# Designing a minibinder against ribosomal protein L18

The target is 50S ribosomal protein L18 from Solanoideae, possibly a single domain of it: MVIPPPVRPDRVTKFLKPYVLRMHFTNKYVNAQVVHTPTATVAASASTQEKGLRLAMVESKENTRDVAAAAKIGKLLGERLQAKGVPAISVFFKREQRYHGKVKAVIDSVREAGIELV

The starting binder is an 87-residue minibinder: SLPAKRNVQNFVEWVLDIFGDENEEIKNLAMEALAKAENDELSVEDFKKIADQIKAEIRKLRDDPEDAEMFADIIDTYVELYERLMQ

Folding the sequences together gives this model.
């Protein structure tokens, strides 16, 4: 299933899609954060740099930059979104991000955790 | 406000989780922001100043500027949210 493109970044989309996923990727790190726009809060986040996850990945010799790390971040984020009662998210794509590779891995893993993509 | 204080608390928790054991200056700056927020003394301008100082220290710590800019972008999100919550 292909994530639909953002339907127009106009005024209507803002109120119909209140939870917005933002992602960052570097050569070393994966970060994902969901902002609830109407209340200006971070509803959930996950990062390969979080102390617990960082230490666990070092112990298991997992790297923090590949597609598998991105999938793990997406899974953790999805679990946190479920715990917060967030039923659905939309995705904010940065200029250089497209639905493939690490981006796809994060998004797909969030969906597989039971979060709807809108 | 309470949501604005929670935003700063979340920001500080995030900063300390990543950098608190690595850099004393970043820790002190984060704790300054928290103390001011708890006392209702953190203006948006104050928070922006502290955030800029934290970003500068992160840039010293990370050899790869792409890594430092990722953290800076995340910090900017917390500042943007604080700005909206204080308005």
């Amino acid at each position: 299933m292909v994530i639909p493109p953002p339907v127009r970044p106009d005024r209507v989309t803002k109120f119909l899609k209140p939870y917005v996923l933002r992602m960052h990727f570097t050569n070393k790190y994966v970060n994902a954060q969901v902002v609830h726009t109407p209340t200006a809060t971070v509803a959930a986040s996950a990062s390969t740099q979080e102390k617990g996850l960082r230490l666990a990945m070092v112990e298991s010799k997992e790297n923090t930059r590949d597609v598998a790390a991105a999938a793990k971040i997406g899974k953790l984020l999805g679990e946190r979104l479920q715990a917060k009662g967030v039923p659905a998210i939309s995705v904010f794509f940065k200029r250089e991000q497209r639905y493939h590779g690490k981006v796809k891995a994060v998004i797909d893993s969030v969906r597989e955790a039971g979060i709807e993509l809108v | 406000s309470l949501p604005a204080k929670r935003n700063v608390q979340n920001f500080v928790e995030w900063v300390l989780d990543i950098f608190g054991d690595e850099n004393e200056e970043i820790k002190n700056l984060a704790m300054e922001a928290l103390a001011k927020a708890e006392n209702d003394e953190l203006s948006v301008e104050d928070f922006k100043k502290i955030a800029d100082q934290i970003k500068a220290e992160i840039r010293k710590l990370r050899d790869d500027p792409e890594d430092a800019e990722m953290f800076a972008d995340i910090i900017d999100t917390y500042v943007e949210l604080y700005e909206r919550l204080m308005q």

The binder's helix 4 lies across the target's strand residues H24, N31, V35 and A40–V42 and reaches the loop carrying T26, K28 and Y29. Binder helix 1 meets the target at Q49, E50 and K51.

Every structure and binding effect here is computed, not measured. Each step applies one or two swaps to the baseline, the best design up to that point.

## 1. D67W and F71L

Due to D67W and F71L, the predicted interaction is severely undermined. In the baseline, binder D67 hydrogen-bonds to target T26 and forms a salt bridge with K28, while binder F71 rests against target Y29 and Q49. Tryptophan replaces a small acid with a bulky neutral ring, and leucine removes an aromatic face. The variant cannot be placed reliably, and either swap could be responsible.

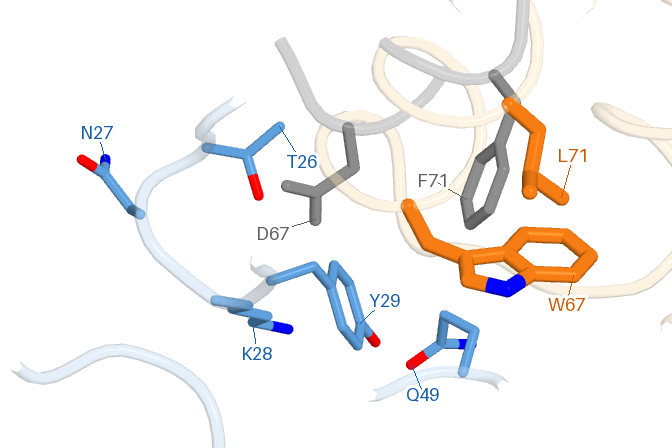
D67W and F71L near target T26, K28, Y29 and Q49, with old side chains in gray, new ones in orange and target residues in blue. These views use one predicted model apiece and draw its polar contacts as dashes; the text goes by what most predictions agree on, which may be fewer bonds.

## 2. Y78L and E80Q

As a result of Y78L and E80Q, predicted affinity is lost. On helix 4, L78 keeps the tyrosine's contact with target V42 and adds T41, while Q80 gives up a faint contact with target R22. The binder also shifts. Its N10 and W14 reach target V42, but D17 and D21 lose their bonds to target K51, and I18 leaves Q49. The new contacts apparently do not repay those losses.

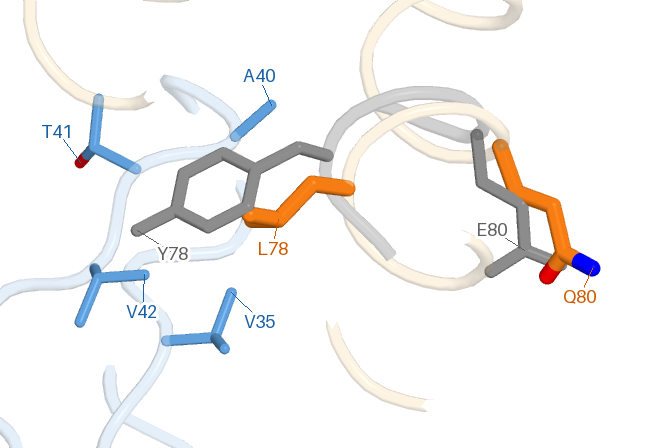
Y78L and E80Q near target V35 and A40–V42, with the old binder laid onto the new pose.

## 3. D21G

Binding strength for the D21G variant is predicted to be far lower than for the baseline. Binder D21, on helix 1, forms a salt bridge with target K51. Glycine removes the charge and tends to loosen helices, which may both explain why no dependable binding mode emerges.

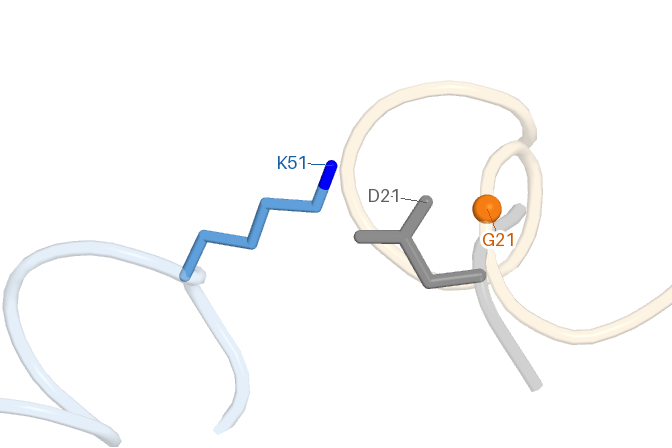
D21G beside target K51.

## 4. L81V

Due to L81V, the modelled interaction is greatly weakened. Binder L81 fits against target V35, A40 and T41, a largely nonpolar patch. Valine is also hydrophobic, but it is shorter and less suited to a helix. The variant's placement is uncertain, suggesting that hydrophobicity alone is not enough here.

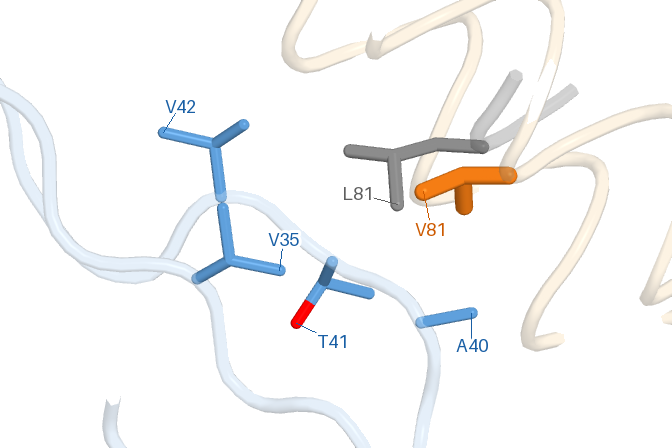
L81V beside target V35 and A40–V42.

## 5. D67S and R84N

With D67S and R84N, much of the expected affinity is lost. Serine can hydrogen-bond, but cannot replace binder D67's salt bridge to target K28. Asparagine lacks the long chain that binder R84 lays against target A40. Both ends of the helix 4 contact change at once, and the resulting model is too uncertain to separate them.

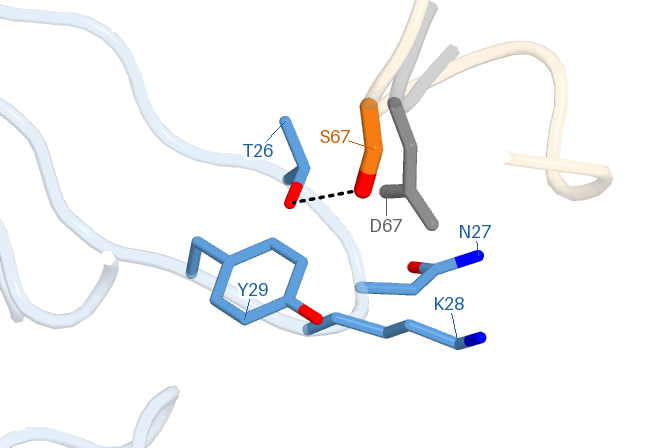
D67S beside target T26–Y29.

## 6. R62T and I74L

Computed binding for the R62T and I74L variant falls far below the baseline. Binder R62, in a loop, only grazes target Y29 and Q49, and I74 on helix 4 leans on target N31. These modest contacts do not explain why the variant finds no convincing position on the target.

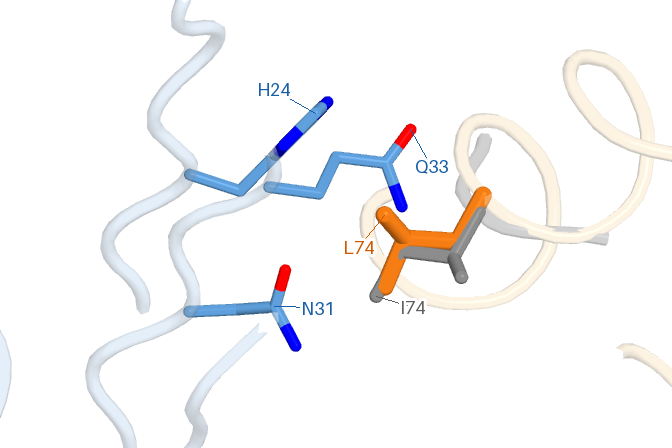
I74L near target H24, N31 and Q33.

## 7. E66K and D67S

Due to E66K and D67S, the predicted interaction is undermined. Both binder acids contact target T26 in the baseline. The swaps remove two negative charges and add a positive one near target K28, so poorer charge matching is a plausible cause, although the variant has no reliable structure to confirm it.

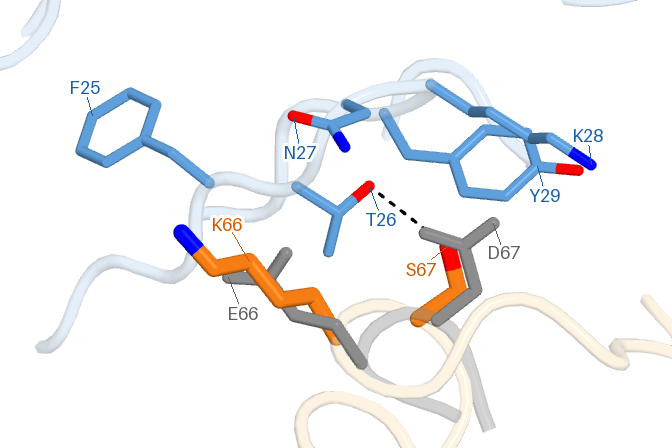
E66K and D67S beside the target's F25–Y29 stretch.

## 8. I18N

As a result of I18N, a large amount of predicted affinity is gained. Binder I18 simply rests against target Q49. Asparagine keeps that contact and hydrogen-bonds to target S47, while its backbone bonds to Q49. An amide probably suits this polar surface better than a hydrocarbon does.

Nearby, binder D21 switches its salt bridge from target K51 to R54, and binder E22 and R62 gain hydrogen bonds to target Q49 and Y29, respectively. The D17 bond to target K51 and the D67 salt bridge to target K28 disappear. I18N is carried forward in the new baseline.

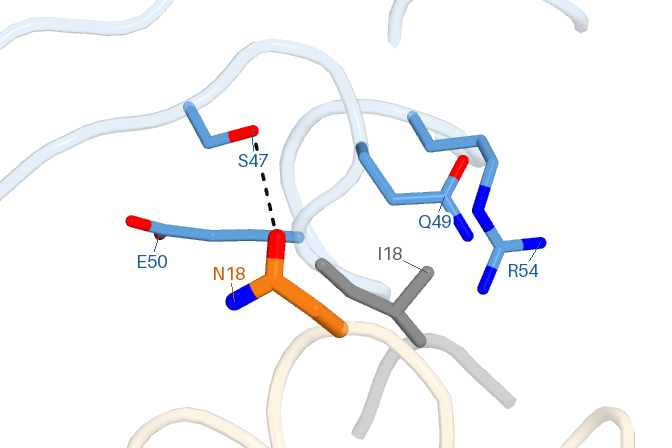
I18N among target S47, Q49, E50 and R54.

## 9. Y78N

Binding for the Y78N variant is predicted to be much weaker than for the baseline. Binder Y78 covers target V42, whereas the small, polar asparagine merely brushes A40. Binder D73 gains a salt bridge to target K94, but N18, D21 and E22 lose their bonds to target S47, R54 and Q49. The ring may help hold both helices in position.

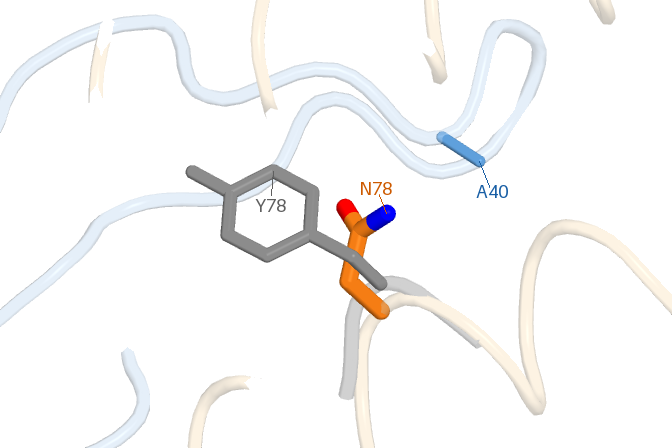
Y78N near target A40, with the old binder laid onto the new pose.

## 10. R62I and D64H

Due to R62I and D64H, the computed interaction is weakened. In this baseline, binder R62 hydrogen-bonds to target Y29 and Q49. Isoleucine cannot do so and only skims Y29, while H64 loses the aspartate's slight contact with target N27. Helix 1 gains a few contacts, but binder M70 leaves target N31. Either loop swap could account for the decline.

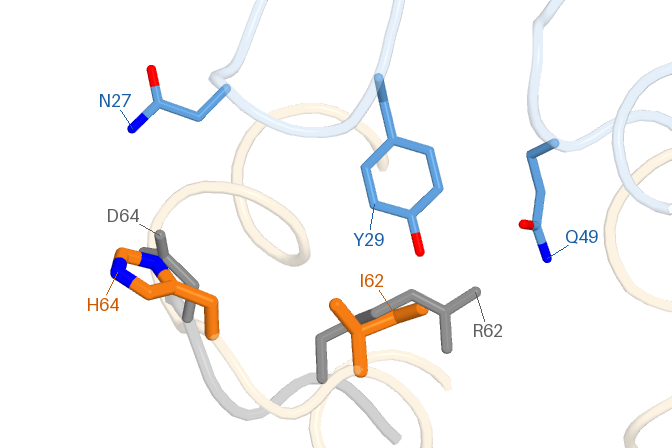
R62I and D64H near target N27, Y29 and Q49.

## 11. D21N

As a result of D21N, predicted affinity drops sharply. Binder D21 now lies against target K51 and forms a salt bridge with R54. Asparagine has nearly the same shape but no charge, and the variant no longer settles into a trustworthy arrangement. Together with D21G, this points to a need for negative charge.

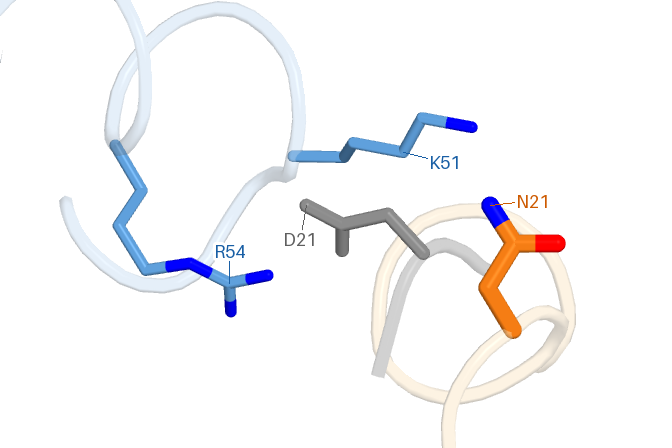
D21N beside target K51 and R54.

## 12. F71L and L81A

Modelled binding for the F71L and L81A variant is far lower than for the baseline. Binder L71 keeps target Q49 but loses Y29, and A81 retains only A40 of leucine's three target partners. The binder shifts, with N18 leaving target S47 and Q49 for the backbone of K51. The loss at position 81 agrees with L81V, though F71L may contribute.

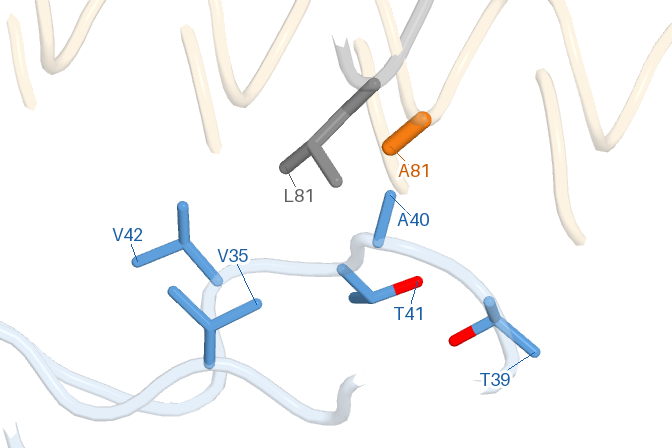
L81A beside target V35 and T39–V42.

## 13. E22K

Due to E22K, the predicted interaction is badly undermined. Binder E22 hydrogen-bonds to target Q49, close to the basic K51 and R54. A lysine here is probably repelled by those residues, and the variant cannot be positioned with confidence.

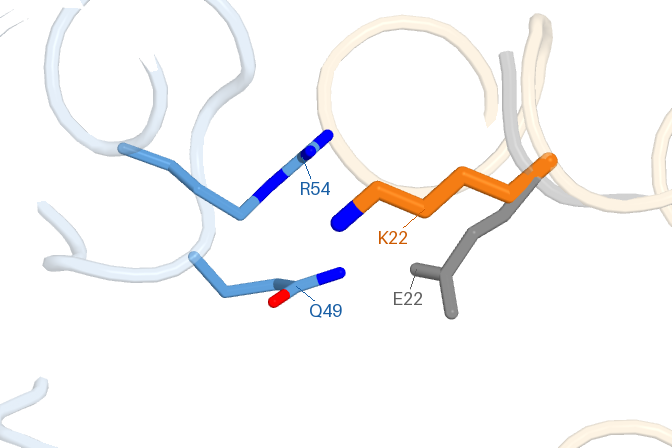
E22K near target Q49 and R54, with the variant laid onto the earlier design's pose.

## 14. F71R and L85I

With F71R and L85I, expected affinity falls steeply. Arginine puts a long, positive side chain where binder F71 meets target Y29 and Q49. Isoleucine moves the branch point of binder L85, which touches target A40. No credible complex results, so the two effects cannot be told apart.

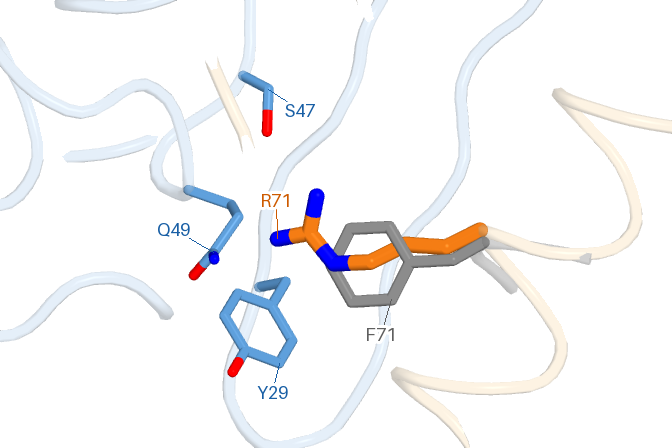
F71R near target Y29, S47 and Q49, with the variant laid onto the earlier design's pose.

## 15. D64M

Predicted binding for the D64M variant is far below the baseline, and its position on the target is unresolved. Binder D64 makes only slight contact with target N27, too little to explain the drop. The aspartate may shape its own loop or supply useful charge near target K28.

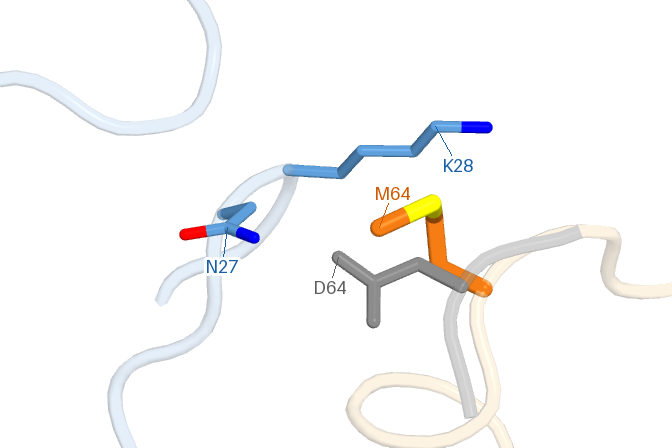
D64M near target N27 and K28.

## 16. R62E and F71N

Due to R62E and F71N, the predicted interaction is reinforced. Binder N71 trades the phenyl ring's contacts with target Y29 and Q49 for a hydrogen bond to Q49. E62 gives up arginine's hydrogen bonds and lies loosely near target K28 and Q49, where its negative charge may help.

On helix 1, N18 exchanges its S47 and backbone bonds for a side-chain bond to target Q49. Binder D21 returns from target R54 to K51, and E22 takes up R54. Neither swap is tested alone, so the credit belongs to the pair, and both are kept.

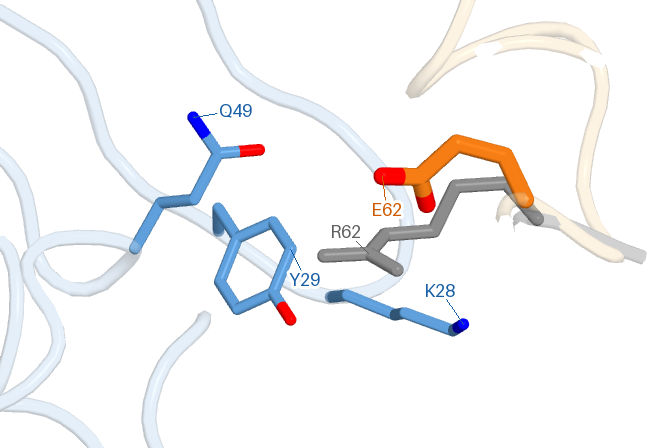
R62E near target K28, Y29 and Q49.

## The resulting design

The best design overall carries I18N, R62E and F71N, and is predicted to bind far better than the starting binder, with a confidently modelled interface.

Its sequence is: SLPAKRNVQNFVEWVLDNFGDENEEIKNLAMEALAKAENDELSVEDFKKIADQIKAEIRKLEDDPEDAEMNADIIDTYVELYERLMQ

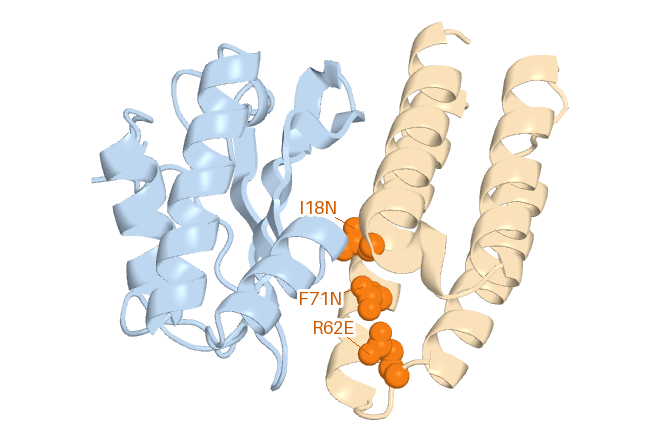
The final complex, with the target in pale blue, the binder in pale orange and side chains that differ from the start as orange spheres.

## What this target wants

The predictions favor acids facing the target's basic residues. Binder D21 and E22 pair with target K51 and R54, D63 and D67 with K28, and D73 with K94. Single swaps support keeping D21, E22 and the nearby loop residue D64, whereas the case for D67 comes only from paired swaps.

Around target Q49, they favor small amides that can hydrogen-bond: asparagine at binder position 18 and, in combination with E62, at position 71.

Along the target's strands, they favor substantial hydrophobic side chains. Binder Y78 covers target V42, and L81 spans V35, A40 and T41, while M70 contacts H24 and N31 further along.

The changes predicted to be worth avoiding are shrinking binder residues 78 or 81, removing the acid at 21 or 64, and reversing the charge at 22.